Target, the twitching motility protein PilT from Snodgrassella: MVKFLIDTNVFIQAKNFHYQFCFCEKFWNLILDLHERNILYSVKSVFYELTISNNKDELANWVTNNRPESFWLDHDKAASKYTEVINWAHNSQKFQEKAISDFADYDTADAWLVSYAAQFDYSIISQEKSNPDAKKKIYLADVAKEFNVPYFTIYEFLTKYTKPDFCYK

Starting design, an 84-residue minibinder: SELEKLFKKFDKKILKKHTSKEVKDVMKFVKKKVKGKEYTDELVDEILLIFLEALGKKPEFREAIKDAIKFHVKNLKILKKEKQ

Folding the sequences together gives this model.
């Protein structure tokens, strides 16, 4: 069974632009349904990113009130893969030190997402684009490719994996 | 060793900020593990795993974990320069 980790930016873009709560409740209900079917998860560092700045934000309230504890996976269980990913970033010798430090920040979800996905055979859903020549930032899509983690935008995911379930009528 | 010197410096910094029993116990264990040892990637990675396992599960230790990760990243930089 294919399982997916959803990144912070998918939630934020959905709330701000593409699938706002006021006109696309089906998107948010689909997230709940996909978790009930053991398809969709995220990690605790994503929950932290979504809730750190404003508990009264509509999205922060939704994730706090509507997500079972089981949705937010304990990324510390992927600690062994996490150290492997950070060491790869150093050993590649192409990234600026600040880029590595930012990527390796415990509160930053990207390194934990790719590490958990690689360790436990998940795919990633994220809106971040590839930039393999970048030195100033380590891009999640590029790390996923390095560690053989399947990577999808939300639009690719919806098209390929939810298509009778997520249709406008 | 250079590793041992770096961890003595880190120990002073972390215990000045983080006074909990859990952080003190982890630092005591880590200091014992690096005693008389030279840098290897495996040893430094094992130390990071020790911090994550001991401290990473509780929100009150989040800042201590962030400091440990910063130390890990900086140690790799310093020791790569010494290899050149």
């Amino acid at each position: 069974m294919v399982k997916f980790l959803i990144d912070t930016n998918v939630f934020i873009q959905a709330k701000n632009f593409h699938y706002q709560f006021c006109f696309c409740e089906k998107f948010w209900n689909l997230i709940l349904d996909l978790h009930e079917r053991n398809i969709l998860y995220s990690v605790k560092s994503v929950f932290y990113e979504l809730t750190i700045s404003n508990n009264k934000d509509e999205l922060a309230n939704w994730v706090t009130n509507n997500r079972p504890e089981s949705f937010w996976l304990d990324h510390d269980k992927a600690a062994s893969k996490y150290t492997e990913v950070i060491n790869w970033a150093h050993n590649s010798q192409k990234f600026q030190e600040k880029a590595i430090s930012d990527f390796a920040d415990y509160d930053t979800a990207d390194a934990w997402l790719v590490s958990y996905a690689a360790q436990f055979d998940y795919s990633i859903i994220s809106q971040e684009k590839s930039n393999p020549d970048a030195k100033k930032k380590i891009y999640l899509a590029d790390v996923a490719k390095e560690f053989n983690v399947p990577y999808f935008t939300i639009y690719e995911f919806l098209t390929k994996y939810t298509k009778p379930d997520f249709c406008y009528k | 060793s250079e590793l041992e010197k770096l961890f003595k410096k880190f120990d002073k910094k972390i215990l000045k900020k983080h006074t909990s029993k859990e952080v003190k116990d982890v630092m005591k264990f880590v200091k014992k593990k690096v005693k008389g040892k030279e840098y290897t990637d495996e040893l430094v990675d094992e130390i990071l795993l020790i911090f994550l396992e001991a401290l990473g599960k509780k929100p009150e230790f989040r800042e201590a974990i962030k400091d440990a990760i910063k130390f890990h990243v900086k140690n790799l930089k310093i020791l790569k320069k010494e290899k050149q």

The site is largely helical. The binder's third helix lies against target Ala79, Ser80, Thr83, Asn87 and Trp112. Its fourth helix runs from a target loop bearing Tyr106 and Asp107 to His90 and Glu97, pairing basic side chains with both acids. All structures and shifts in binding described here are computational predictions, unconfirmed by measurement. Each round alters the template, the best design so far.

## Round 1: D41Q

The binder with D41Q should bind far more avidly than the starting design, and becomes the template. In helix 3, Asp41 has no steady target contact, whereas Gln41 grazes target Asn87. Binder His72 gains a hydrogen bond to Asn87, binder Leu76 and Lys80 gain packing, and binder Glu63 no longer sits near the like charge of target Asp107. The benefit may therefore be largely indirect.

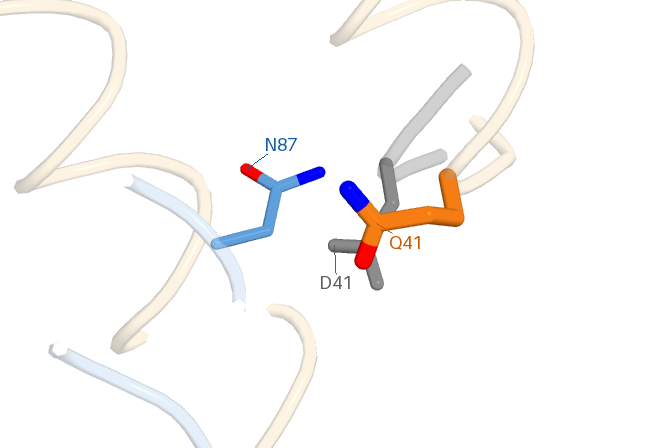
D41Q beside target Asn87, with the old side chain gray, the new one orange and target residues blue. These views use one predicted model apiece and draw its polar contacts as dashes; only those that persist from model to model count as bonds in the text.

## Round 2: L76Y

When L76Y enters the binder, predicted affinity falls sharply. Leu76, in helix 4, rests against target Asn87 and His90. Tyrosine keeps both and hydrogen-bonds to Asn91, but binder Lys77 and Lys80 lose their packing against target His90 and Gln93. The larger ring may displace its neighbours.

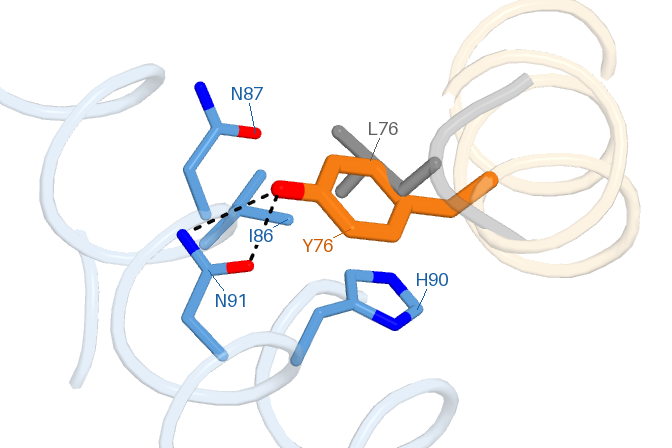
L76Y with target Ile86, Asn87, His90 and Asn91.

## Round 3: L48Y

The expected consequence of L48Y is greatly weakened binding. Binder Leu48, in helix 3, lies against target Thr83, and the variant cannot be placed reliably on the target. The space probably suits leucine better than a bulky ring.

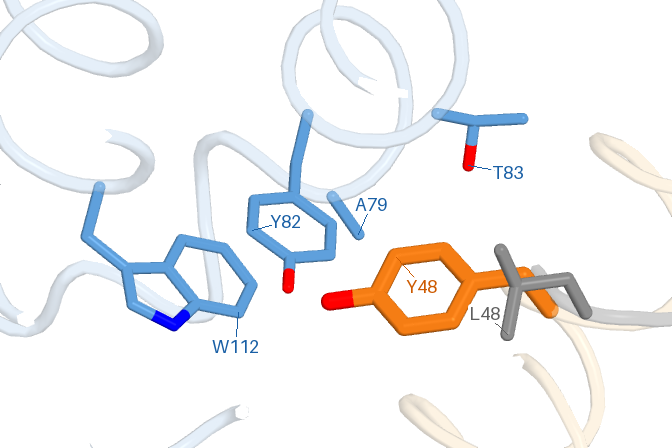
L48Y overlaid on the template's pose, with target Ala79, Tyr82, Thr83 and Trp112.

## Round 4: Q41E/A68S

With Q41E/A68S, the binder should bind far less avidly than the template. Gln41 only brushes target Asn87, and Ala68 in helix 4 has no lasting target contact. The variant finds no dependable pose. Restoring negative charge at 41 may undo the earlier gain, but the serine could also be responsible.

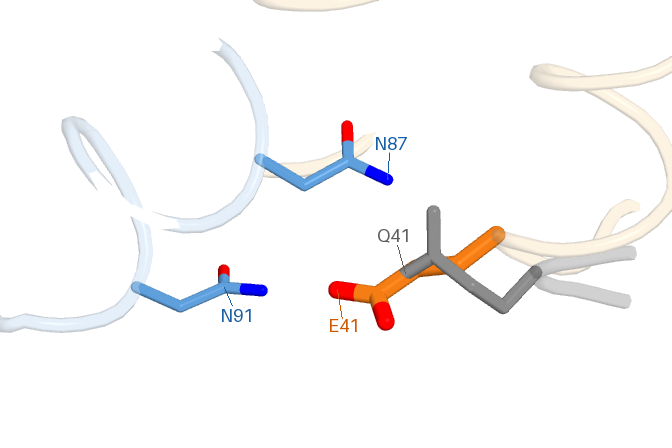
Q41E overlaid on the template's pose, with target Asn87 and Asn91.

## Round 5: D45P/G56K/K70E

On introducing D45P/G56K/K70E, computed affinity drops steeply. In the template, Asp45 touches target Thr83 and hydrogen-bonds to Asn87, the Gly56 backbone bonds to target Tyr106, and Lys70 has no steady target partner. The variant's placement is uncertain. Proline may distort helix 3, though the three effects cannot be separated.

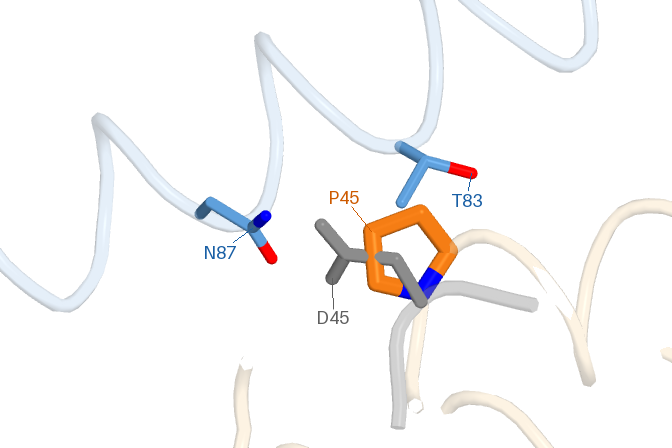
D45P overlaid on the template's pose, with target Thr83 and Asn87.

## Round 6: D45P/I50G

The predicted result of D45P/I50G is much weaker binding. Pro45 merely skims target Thr83 and Asn87, without the aspartate's hydrogen bond. Binder position 50 has no stable target contact before or after. Both new residues tend to destabilize helices, so damage to helix 3 may compound the lost bond.

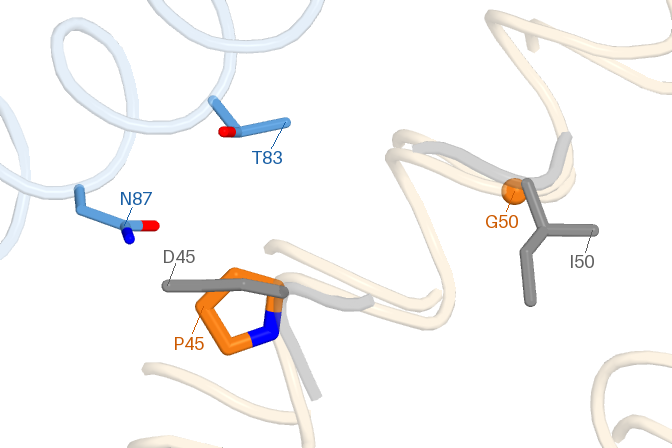
D45P/I50G with target Thr83 and Asn87.

## Round 7: L76R

The L76R binder should hold the target far less tightly than the template does. Arginine gives up leucine's contacts with target Asn87 and His90, the binder shifts, and its Lys77 loses a salt bridge to target Glu97. A long, charged side chain seems hard to accommodate here.

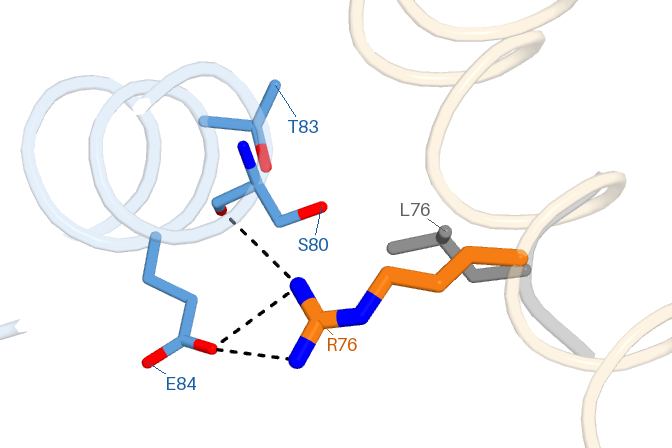
L76R with target Ser80, Thr83 and Glu84, the template overlaid on the new pose.

## Round 8: L48N

With L48N in place, modelled affinity falls a long way. No reliable pose emerges to show what replaces leucine's contact with target Thr83. Since both a small amide and a large ring fare badly, this position appears to need a medium-sized nonpolar side chain.

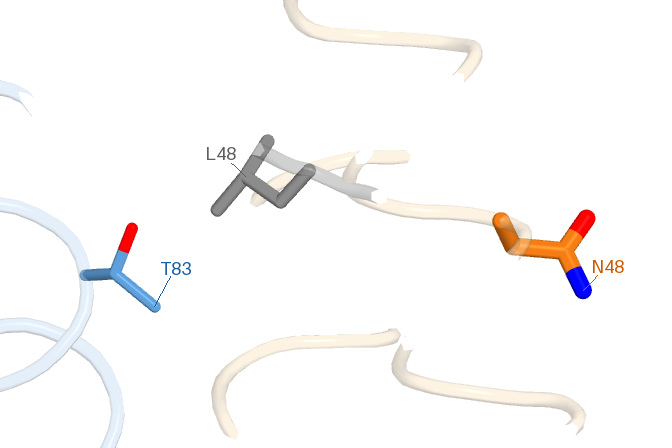
L48N overlaid on the template's pose, with target Thr83.

## Round 9: K80Y/Q84Y

The computed consequence of K80Y/Q84Y is strengthened binding, and both changes enter the template. In helix 4, Lys80 meets target Gln93, while Tyr80 covers His90 as well. Binder residue 84, in the terminal loop, loses its faint touch on Gln93. The broader packing at 80 is the likelier cause, although neither change is tested alone.

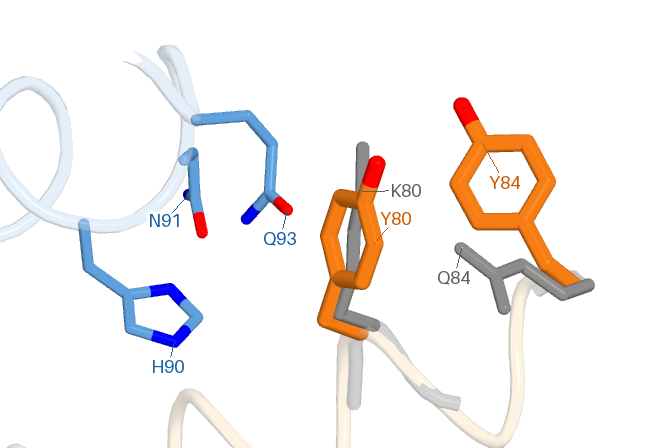
K80Y/Q84Y with target His90, Asn91 and Gln93.

## Round 10: L49I

The binder with L49I should bind more avidly than the template, and replaces it. Both isomers reach from helix 3 to target Ala79 and Ser80, so the contacts do not explain the gain. Isoleucine's branching may fit these small residues more closely.

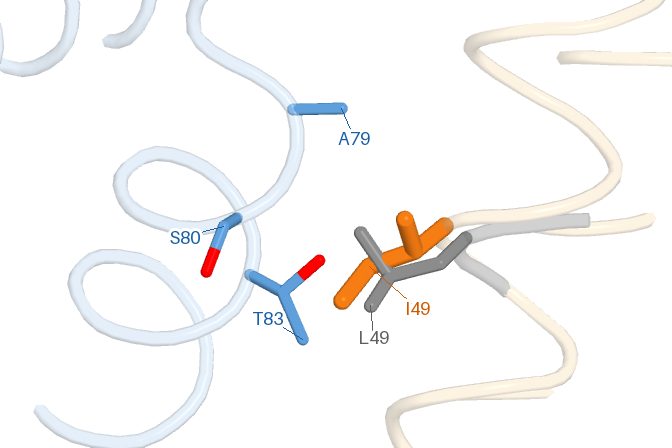
L49I with target Ala79, Ser80 and Thr83.

## Round 11: I49L/G56K

When I49L/G56K is introduced, predicted affinity plunges. Leu49 keeps target Ala79 but trades Ser80 for Thr83. Lys56 reaches target Asp76 but lacks glycine's backbone bond to Tyr106, and binder Leu52 parts from target Tyr82. Reversing the previous change probably costs something, and lysine may add crowding.

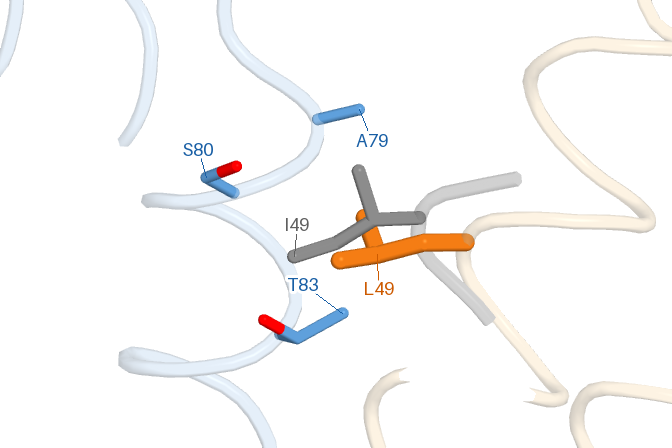
I49L with target Ala79, Ser80 and Thr83.

## Round 12: L52I/V73L/Y84Q

The expected effect of L52I/V73L/Y84Q is stronger binding, and all three are carried forward. In helix 3, Ile52 retains target Ala79, Tyr82 and Trp112 while exchanging Tyr106 for Asp76. In helix 4, Val73 hardly reaches target Ile86, whereas Leu73 settles against Ser101. Binder residue 84 returns to glutamine, still without steady contact. Better packing at 52 or 73 may outweigh the losses, which include the bond from binder Gly56 to target Tyr106.

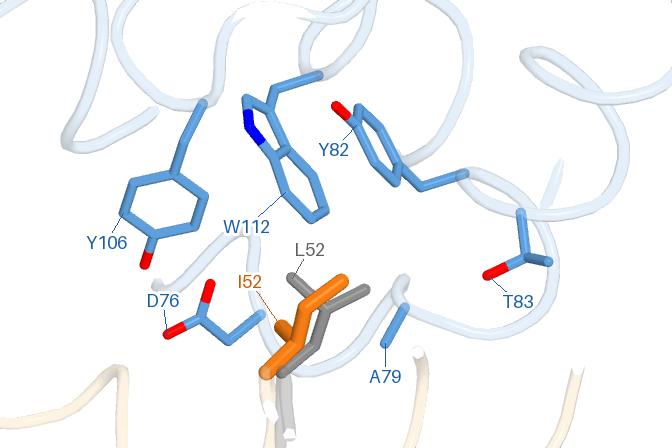
L52I with target Asp76, Ala79, Tyr82, Thr83, Tyr106 and Trp112.

## Round 13: D45S/I65D

Carrying D45S/I65D, the binder should bind much less avidly than the template. Ser45 still hydrogen-bonds to target Asn87 but leaves Thr83. In helix 4, Asp65 loses isoleucine's contact with target Tyr106, and the pose moves. A carboxylate is plausibly a poor partner for that ring, though either change may contribute.

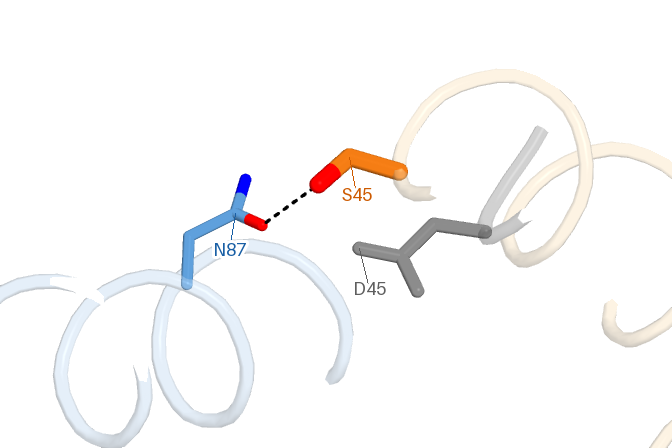
D45S with target Asn87, the template overlaid on the new pose.

## Round 14: H72Y

Putting H72Y into the binder lowers computed affinity greatly. Tyrosine preserves the hydrogen bond from helix 4 to target Asn87 and adds packing against Thr83 and Ile86. However, binder Asp45 loses its bond to Asn87, and binder Leu48 loses Thr83. The larger ring seems to gain its contacts at the expense of helix 3.

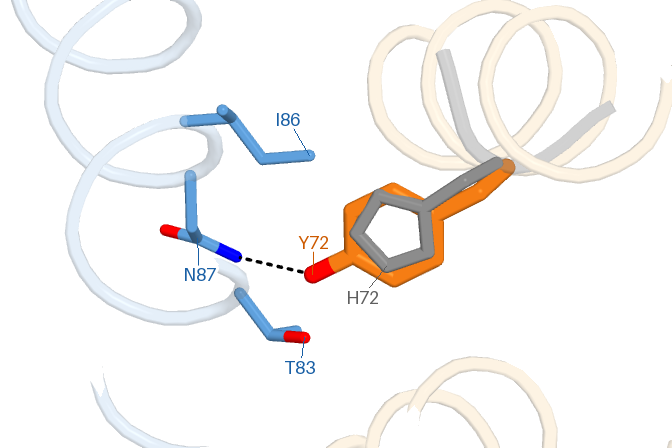
H72Y with target Thr83, Ile86 and Asn87.

## Round 15: R62V

The predicted consequence of R62V is roughly preserved binding, and the template stands. Arg62, in helix 4, contacts target Tyr48 and Tyr106 and forms a salt bridge with Asp107. Valine retains only Tyr106. The bridge appears dispensable, perhaps because binder Lys66 also pairs with that aspartate.

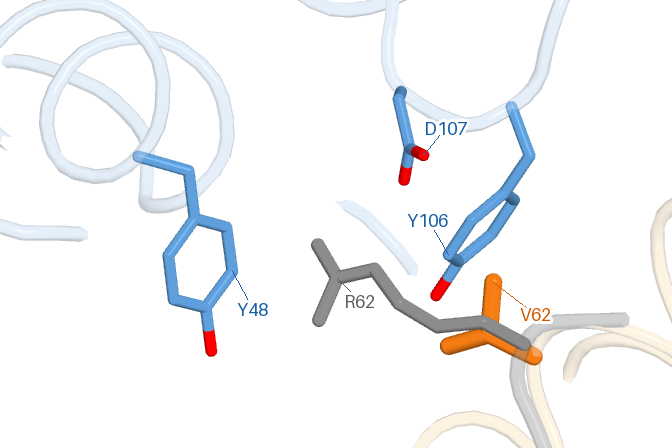
R62V with target Tyr48, Tyr106 and Asp107.

## Round 16: L76Q

The binder with L76Q should bind about as avidly as the template, which keeps leucine. Glutamine loses target Ile86, maintains Asn87 and His90, and hydrogen-bonds to Asn91. Set beside tyrosine and arginine, both tried on an earlier template, it suggests that size matters more here than polarity.

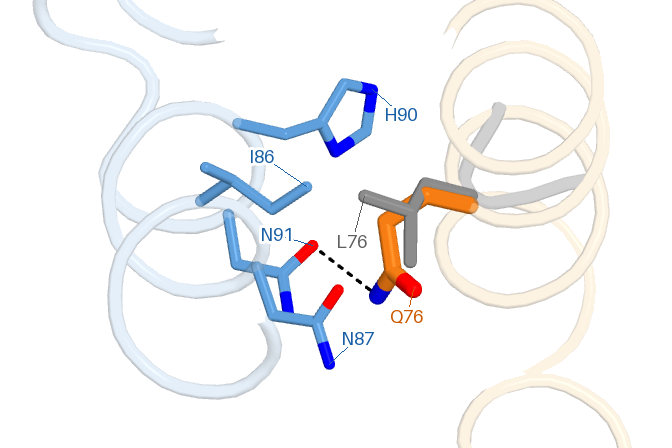
L76Q with target Ile86, Asn87, His90 and Asn91.

## Round 17: K66H

When K66H goes into the binder, modelled affinity roughly holds, and the change is not retained. Lys66, in helix 4, forms salt bridges with target Asp105 and Asp107. Histidine instead hydrogen-bonds to Asp107 and leans on Tyr106, which may compensate for the lost ion pairs.

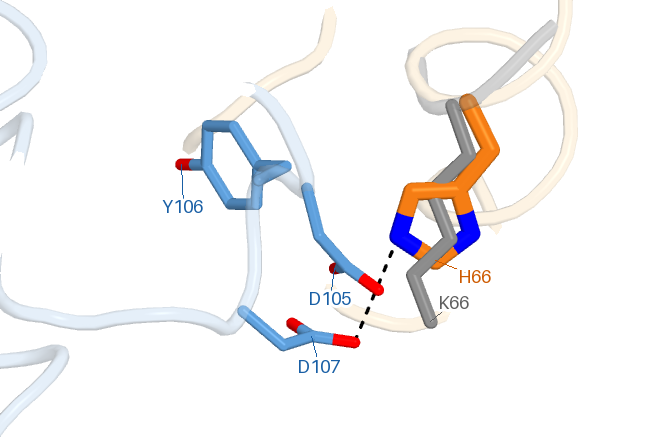
K66H with target Asp105, Tyr106 and Asp107.

## The resulting interface

The best design overall is the template from round 12: SELEKLFKKFDKKILKKHTSKEVKDVMKFVKKKVKGKEYTQELVDEILIIFIEALGKKPEFREAIKDAIKFHLKNLKILYKEKQ

It carries D41Q/L49I/L52I/V73L/K80Y and is predicted to bind far more strongly than the starting design, through a confidently modelled interface.

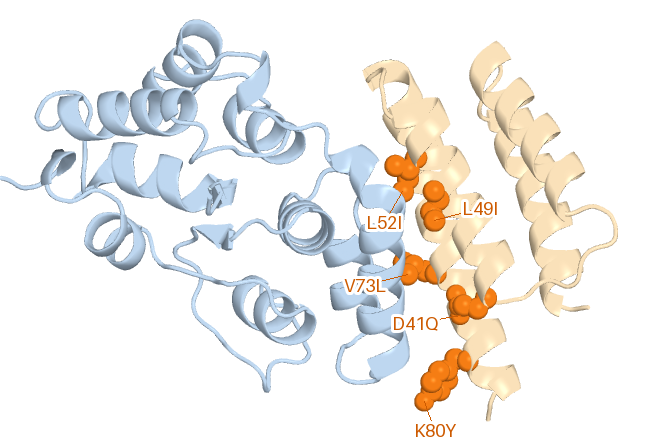
The final complex, with the target pale blue, the binder pale orange and side chains that differ from the start as orange spheres.

The predictions favor a binder with an aliphatic centre: Leu48 against target Thr83, Ile49 against Ala79 and Ser80, Ile52 against Tyr82 and Trp112, and Ile65 and Ile69 against Tyr106. Around target Asn87, they favor hydrogen bonds from binder Asp45 and His72, with neutral glutamine at 41. Further along helix 4, the preferred design sets Leu73 on target Ser101, Lys77 beside Glu97, and Tyr80 across His90 and Gln93, though none of these is tested alone.

Binder position 76 accepts a medium-sized leucine or glutamine, and either 62 or 66 can give up its salt bridging at little predicted cost. The predictions disfavor tyrosine at binder positions 48, 72 and 76, asparagine at 48, arginine at 76 and an acid at 41. Less certainly, because the evidence comes from combined changes, they also argue against proline at 45, glycine at 50, lysine at 56 and aspartate at 65.